A nanobody on a mixed greasy and charged patch: single swaps against a Mut7-C domain

A binding site that is part grease and part charge asks two things of a binder at once. It must cover hydrophobic side chains snugly, and it must find partners for the polar groups among them. The target here, the ubiquitin Mut7-C domain-containing protein from Desulfobacterales, has such a site. Ile55, Met62, Phe78, Ile81 and Phe82 offer a hydrophobic surface, while Lys76, Arg61 and the hydroxyl of Tyr13 lie close by, with exposed backbone at Gly14 and Gly60. Every structure and every outcome described here is computed, and nothing has been measured in a laboratory.

Target sequence: MTAMALQLTVKLYGTLDKWVPGYQHESGCVVHLQASSTVADLIGQLGIPPRSVGIVSVNGRMARKADLLPDRAVVKVFHPIFGG

The binder is a nanobody, a single antibody domain that reaches its target mainly through three loops, CDR1 to CDR3. Residues are numbered sequentially along each chain as shown.

Starting nanobody: QVQLVESGGGLVQAGASLRLSCAASGSISSGDINIMGWYRQAPGKQRELVAAIRLGDGYTNYADSVKGRFTISRDRAKNMVYLQMNSLKPEDTAVYYCNFVGFSRGELHESWGQGTQVTVSS

The predicted pose of the binder on its target:
């Protein structure tokens, strides 16, 4: 039995779209993950190297890599333009 | 919210230069993370990043296709961002959109300008 999947809308900022072929800036991309998936799980599924990820926002709030993703979240992933 | 006003677009010949400006106004805190930048969308293509700059310290990021030809800069006092576009090519023809992204108290605030047309003829 397949667990209930999460459906997420992902928008990429900076040059991150280069890692996600077919990405469309206006709509983003839709990603499906297993229930109880984290921000880190999403980044891994997208194929974006962790070093290329700066700030992540989930439903408009900054999130950590270990944070669980709510179903139907809008996730925005930013290049580390800040250098850190 | 932040409002953005672009200017400086136009029609030029290949090899020419243009300078785009974007003025940000509204609720901008110098203590927050504030990033301004330029995206472009050519007919039939997806909107793509051209250049971005962090207003606080001027850290920059560029698309590979414009490195060496375009320069982004900012005026911190005026919350202005400029894109100097040199050695323009017909492939640079697009609507150029200014973008603002700010993070305040853990919340994201994003704004887009209306766009300014840049047309480069051969």
């Amino acid at each position: 039995m397949t667990a209930m999947a999460l459906q997420l809308t992902v928008k990429l900022y900076g040059t991150l779209d280069k890692w996600v072929p077919g990405y469309q800036h206006e709509s983003g991309c839709v990603v499906h993950l297993q229930a109880s998936s984290t921000v880190a799980d999403l980044i891994g599924q997208l194929g974006i190297p962790p070093r290329s990820v700066g700030i992540v926002s989930v439903n408009g709030r900054m999130a950590r890599k270990a944070d669980l993703l709510p179903d139907r979240a809008v996730v925005k992933v930013f290049h580390p333009i800040f250098g850190g | 919210q932040v409002q953005l006003v672009e200017s400086g677009g136009g029609l030029v010949q290949a090899g020419a230069s243009l300078r785009l400006s974007c003025a940000a106004s509204g609720s901008i805190s110098s203590g927050d993370i504030n990033i301004m930048g330029w995206y472009r969308q050519a007919p039939g293509k997806q909107r793509e990043l051209v250049a971005a700059i962090r207003l606080g310290d001027g850290y920059t990021n560029y698309a590979d296709s414009v490195k060496g030809r375009f320069t982004i800069s900012r005026d911190r006092a005026k919350n202005m961002v400029y894109l100097q576009m040199n050695s323009l090519k017909p492939e640079d023809t697009a609507v150029y959109y200014c973008n603002f992204v700010g993070f305040s108290r853990g919340e994201l605030h994003e704004s887009w300008g209306q766009g300014t047309q840049v047309t480069v003829s051969s």

In the starting model, CDR3 supplies much of the contact. Binder Phe103 lies against target Ile55, Met62 and Phe78; Leu108 covers Lys76 and Phe78; and Glu110 pairs with Lys76 and hydrogen-bonds to Tyr13. CDR1 places Ile35 on Phe82, CDR2 places Tyr59 and Asn61 on Ile81, and framework residues such as Tyr39 and Arg47 reach Gly14 and His25. Each variant below changes the best design so far, called the reference.

The first variant is L108Y, in CDR3. Leu108 rests on target Lys76 and Phe78, and its backbone hydrogen-bonds with the backbone of Gly60. Given this swap, the model would expect binding that is diminished, so the starting design remains the reference. No trustworthy bound arrangement is predicted, so the new contacts cannot be read. Tyrosine's extra bulk and its hydroxyl probably suit this hydrophobic spot less well than leucine does.

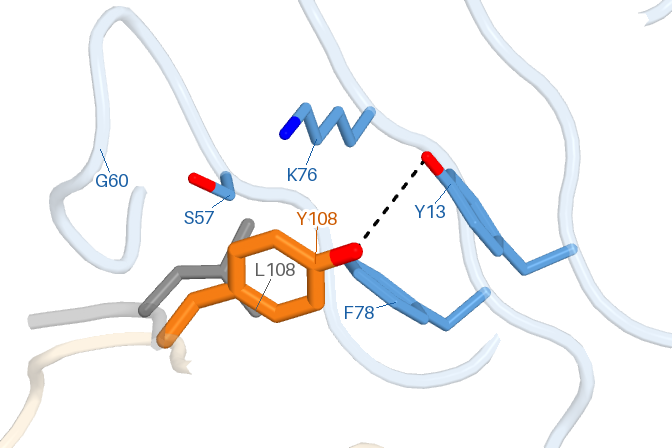
L108Y in close-up, with the old side chain gray, the new one orange, and target residues Tyr13, Ser57, Gly60, Lys76 and Phe78 blue. Dashes in these pictures mark polar contacts in a single prediction; the text follows the consensus of the predictions, so the two can differ.

Next comes R54H, in CDR2. Arg54 makes only light contact with target Ile81, Phe82 and Gly83. Between R54H and the reference, the predicted advantage in binding goes to the reference, which is kept. Again the model settles on no dependable complex. Histidine is shorter than arginine and less often charged, but the slight contacts of Arg54 do not show why that should matter.

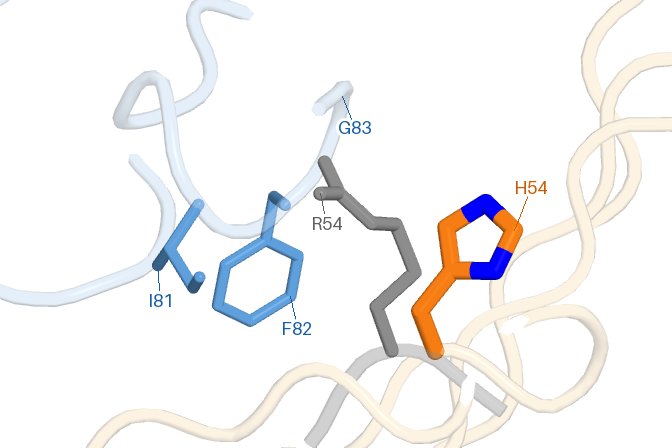
R54H in close-up, with target residues Ile81, Phe82 and Gly83.

N61L changes another CDR2 residue. Asn61 sits against target Ile81, presenting a polar amide to a hydrophobic side chain. The predicted interaction between the target and this variant benefits greatly, and N61L becomes the reference. Leu61 still covers Ile81 and now reaches His79 as well. The likely reason is polarity: leucine can lie against isoleucine without burying an amide that lacks a partner.

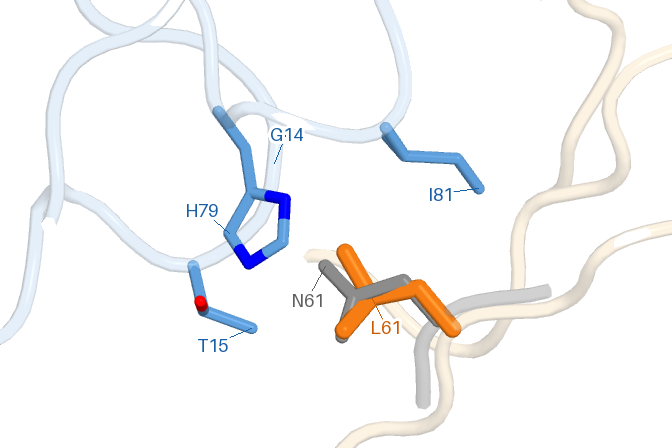
N61L in close-up, with target residues Gly14, Thr15, His79 and Ile81.

T60Y alters the neighboring position in CDR2, where Thr60 only grazes target Ile81. For predicted binding to the target, the swap is harmful, and the reference stands. Tyr60 also does no more than graze Ile81. The much larger side chain therefore earns no visible new contact, and the contacts alone do not explain the loss.

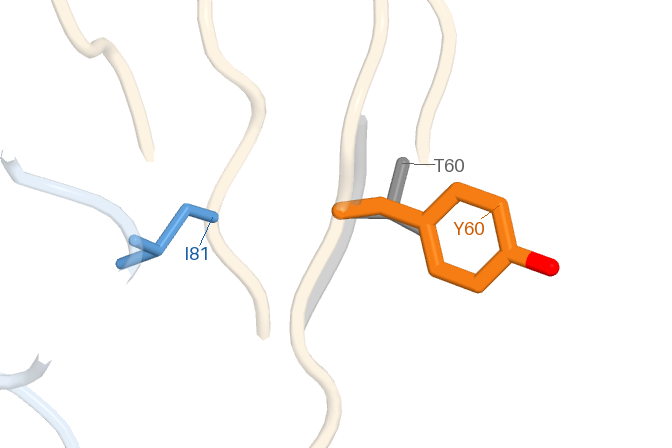
T60Y in close-up, with target residue Ile81.

I33Y moves to CDR1. Ile33 lies at the margin of the interface, lightly touching target Ile55 and Phe82. On the matter of I33Y, predicted binding suffers, and the reference is unchanged. Tyr33 settles on Gly83 instead, and nearby Ile35 picks up contact with Ile81. One plausible reading is that the larger aromatic group is drawn away from the hydrophobic residues toward a glycine, which has no side chain to offer it.

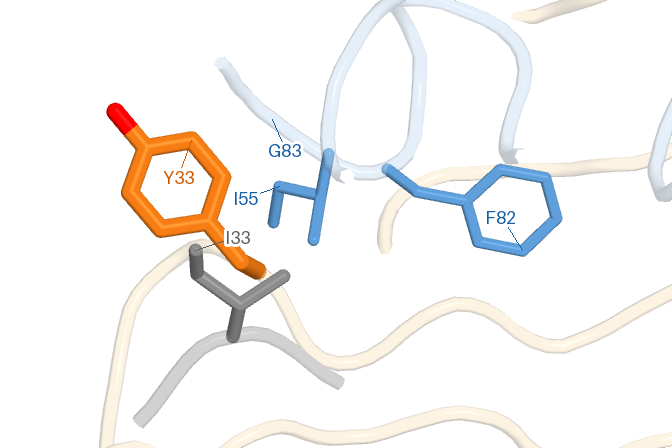
I33Y in close-up, with target residues Ile55, Phe82 and Gly83.

E110Y tests a charged position in CDR3. Glu110 forms a salt bridge with target Lys76 and both hydrogen-bonds to and packs against Tyr13. Given this swap, the model would expect binding that is greatly diminished, so Glu110 stays in the reference. No reliable pose emerges. Tyrosine carries no negative charge with which to answer Lys76, and this is the probable source of the loss.

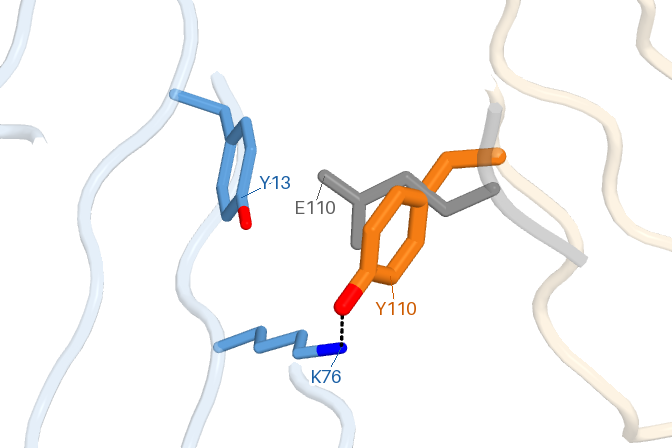
E110Y in close-up, with target residues Tyr13 and Lys76.

L61W returns to CDR2, where Leu61 now covers target His79 and Ile81. Set against the reference, the variant is at a large predicted disadvantage, and leucine is retained. Trp61 keeps Ile81 and touches Thr15, but gives up His79. Tryptophan is hydrophobic too, so its size is the likelier problem.

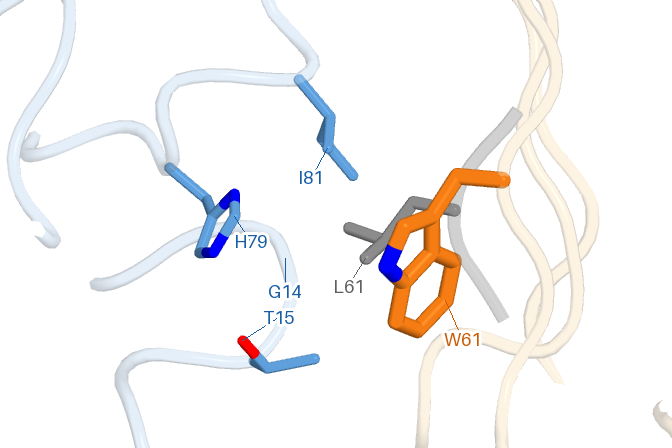
L61W in close-up, with target residues Gly14, Thr15, His79 and Ile81.

E107R reverses a charge in CDR3. In the starting model Glu107 forms a salt bridge with target Arg61, but in the current reference it only brushes Gly60 and Arg61. The predicted interaction between the target and the E107R variant suffers, and the reference holds. Arg107 now lies against Arg61, placing two positive charges close together. Their repulsion is a reasonable explanation.

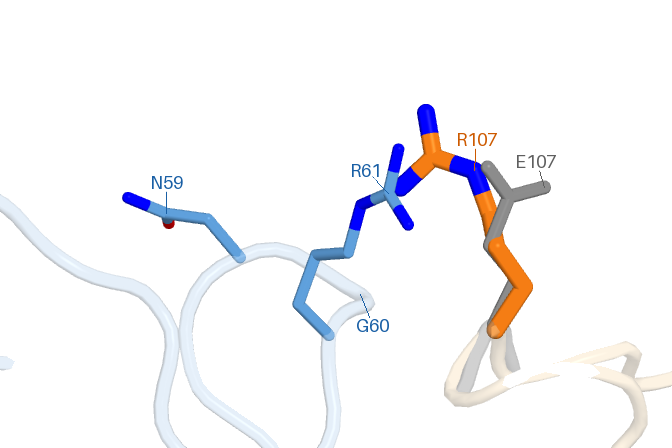
E107R in close-up, with target residues Asn59, Gly60 and Arg61.

I33F revisits CDR1, where Ile33 still touches target Ile55 and Phe82 only lightly. For predicted binding, this swap is harmful, and isoleucine stays. Phe33 moves onto Gly83, just as Tyr33 does. Since phenylalanine has no hydroxyl, the shared difficulty is more likely the bulky aromatic ring than the polarity of tyrosine.

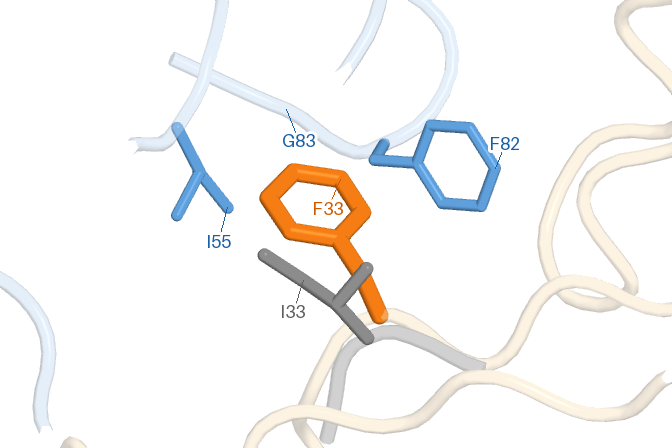
I33F in close-up, with target residues Ile55, Phe82 and Gly83.

E110K puts a positive charge where Glu110 pairs with target Lys76 and hydrogen-bonds to Tyr13. On the matter of E110K, predicted binding suffers badly, and the reference is kept. The model again gives no pose worth interpreting. Lysine would set like charge near like charge in place of a salt bridge, which probably accounts for the result.

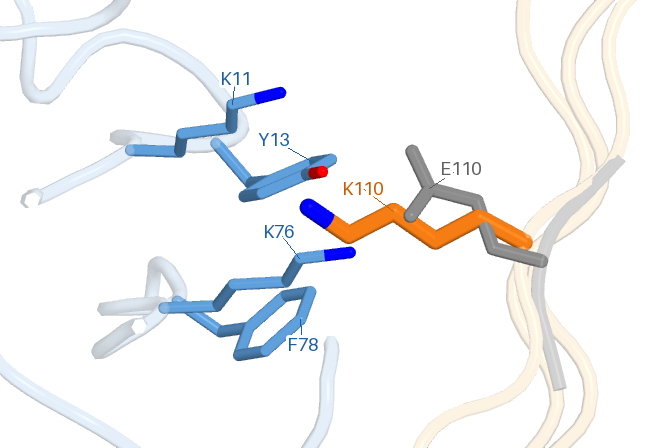
E110K in close-up, the variant laid onto the earlier design's pose, with target residues Lys11, Tyr13, Lys76 and Phe78.

V101I lengthens a hydrophobic side chain in CDR3. Val101 packs against target Phe78 and Phe82. Given V101I, the model would expect binding that is improved, and the variant becomes the reference, now carrying Leu61 and Ile101. Ile101 keeps both phenylalanines and adds Tyr13. The extra methylene group appears to extend hydrophobic cover across neighboring aromatic residues.

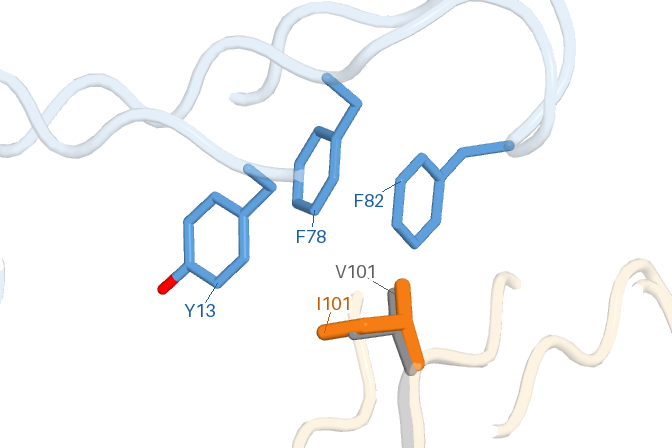
V101I in close-up, with target residues Tyr13, Phe78 and Phe82.

L61F tries a smaller aromatic group than tryptophan in CDR2. In the new reference, Leu61 touches target Thr15, His79 and Ile81. Comparing the two, the model gives the advantage in binding to the reference. Phe61 keeps Thr15 and Ile81 but loses His79, as Trp61 does, while binder Gln46 gains a hydrogen bond to Gln24. That gain does not rescue the variant, and the flat ring seems to fit less well here than leucine's branched chain.

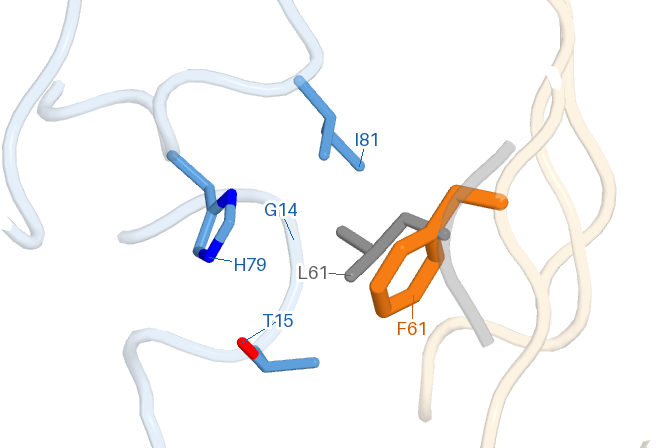
L61F in close-up, with target residues Gly14, Thr15, His79 and Ile81.

L108I keeps the size and hydrophobicity of the side chain but moves its branch point. Leu108 packs on target Gly60, Lys76 and Phe78, with its backbone hydrogen-bonded to that of Gly60. The predicted interaction between the target and this variant suffers severely, and Leu108 is retained. Ile108 rests on Ser57 and Phe78, without the backbone bond or the contact with Lys76. Nearby, Phe103 exchanges Met62 for Phe82. Even so small a change of shape seems enough to disturb this part of the loop.

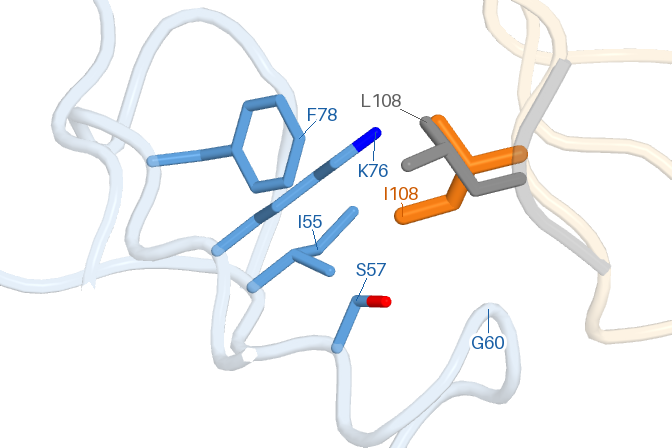
L108I in close-up, with target residues Ile55, Ser57, Gly60, Lys76 and Phe78.

L61N restores the original asparagine, this time beside Ile101. Leu61 covers target Thr15, His79 and Ile81. For predicted binding, the swap is very harmful, and leucine stays. Asn61 still meets His79 and Ile81 but not Thr15. Elsewhere, Tyr39 gains His25, Leu49 gains Thr15 and Arg54 gains Ile81, while Leu108 loses Gly60. Extra contacts evidently do not compensate, and the polar amide against a hydrophobic surface remains the likeliest fault.

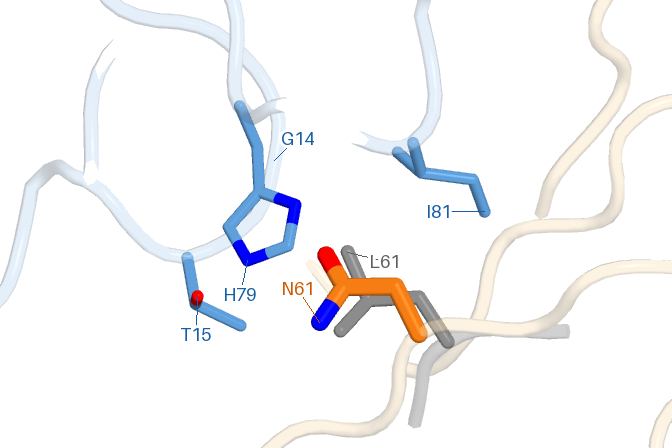
L61N in close-up, with target residues Gly14, Thr15, His79 and Ile81.

A52L enlarges a small CDR2 residue. Ala52 only skims target Ile81. On the matter of A52L, predicted binding suffers, and the reference is unchanged. Yet Leu52 packs on Ile81 and Phe82, and Tyr39 gains contact with His25. The contacts look richer, so they do not explain the loss; crowding by the larger side chain is possible but not shown.

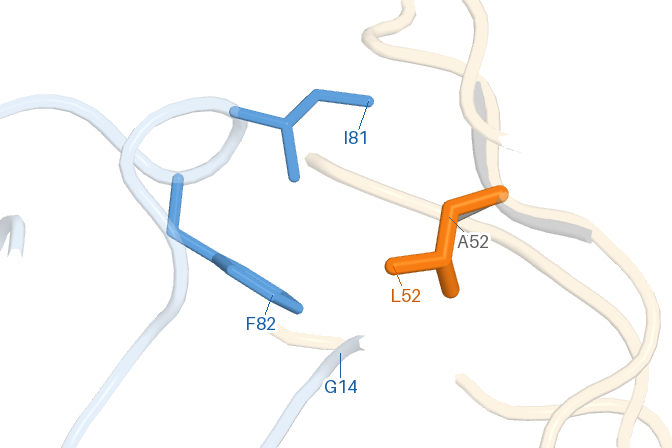
A52L in close-up, with target residues Gly14, Ile81 and Phe82.

L108F places an aromatic ring where Leu108 packs on target Gly60, Lys76 and Phe78 and its backbone bonds to Gly60. Given this swap, the model would expect binding that is much diminished, so leucine again remains. Phe108 touches only Phe78. The backbone bond to Gly60 goes, as do Tyr39's bond to the Gly14 backbone, Gly106's backbone bond with Met62 and Glu110's salt bridge with Lys76, though Gln46 gains a bond to Gln24. The bulky ring probably shifts how the loop sits.

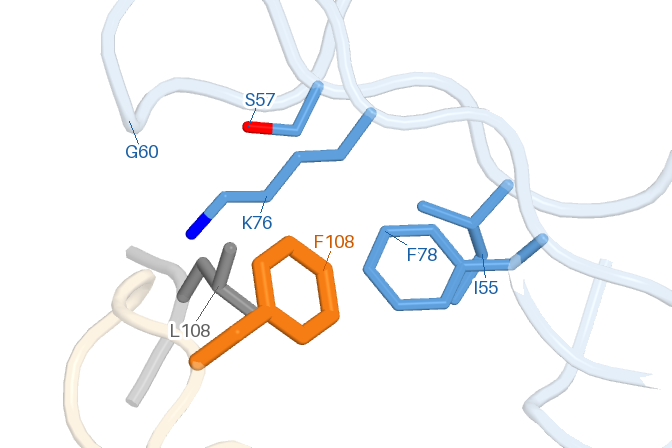
L108F in close-up, with target residues Ile55, Ser57, Gly60, Lys76 and Phe78.

I35V trims a CDR1 residue that packs on target Phe82. In predicted binding, the advantage goes to the variant, which becomes the reference. Val35 still packs on Phe82, and no change in contact accounts for the gain. Valine is slightly smaller, so eased crowding is a possibility, no more.

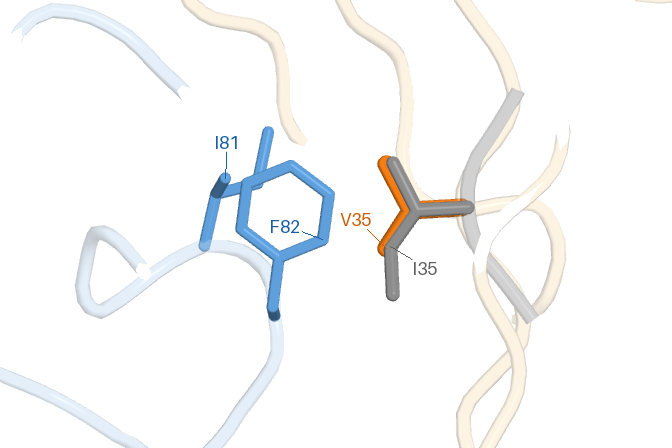
I35V in close-up, with target residues Ile81 and Phe82.

This last reference is the best design overall. It combines N61L, V101I and I35V, and is predicted to bind far better than the starting nanobody, in a pose the model holds with confidence.

Final nanobody: QVQLVESGGGLVQAGASLRLSCAASGSISSGDINVMGWYRQAPGKQRELVAAIRLGDGYTLYADSVKGRFTISRDRAKNMVYLQMNSLKPEDTAVYYCNFIGFSRGELHESWGQGTQVTVSS

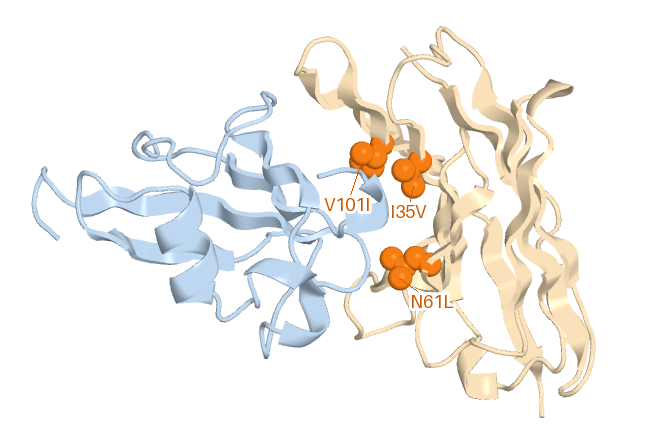
The whole final complex, with the target pale blue, the binder pale orange, and the side chains that differ from the start shown as orange spheres.

What this target wants, as far as the predictions show, is hydrophobic cover of the right shape with a negative charge at one edge. At position 61 they favor leucine over Ile81 and its neighbors; asparagine is too polar, and phenylalanine and tryptophan fit less well. At 108 they favor leucine specifically, since isoleucine, phenylalanine and tyrosine all lose ground. Position 110 wants glutamate, facing Lys76 and Tyr13, and neither a neutral tyrosine nor a positive lysine replaces it. Isoleucine is preferred to valine at 101, but valine to isoleucine at 35, so more bulk is not a general remedy. Larger side chains at 33, 52 and 60 are also disfavored, even where they add contact. Arginine is better avoided at 107, near Arg61, and Arg54 is best left in place of histidine, though the reason is unclear. Phe103, on Ile55, Met62 and Phe78, and Tyr39, bonded to the Gly14 backbone, look important in the final model, but neither was varied, so their value is inferred from contacts alone.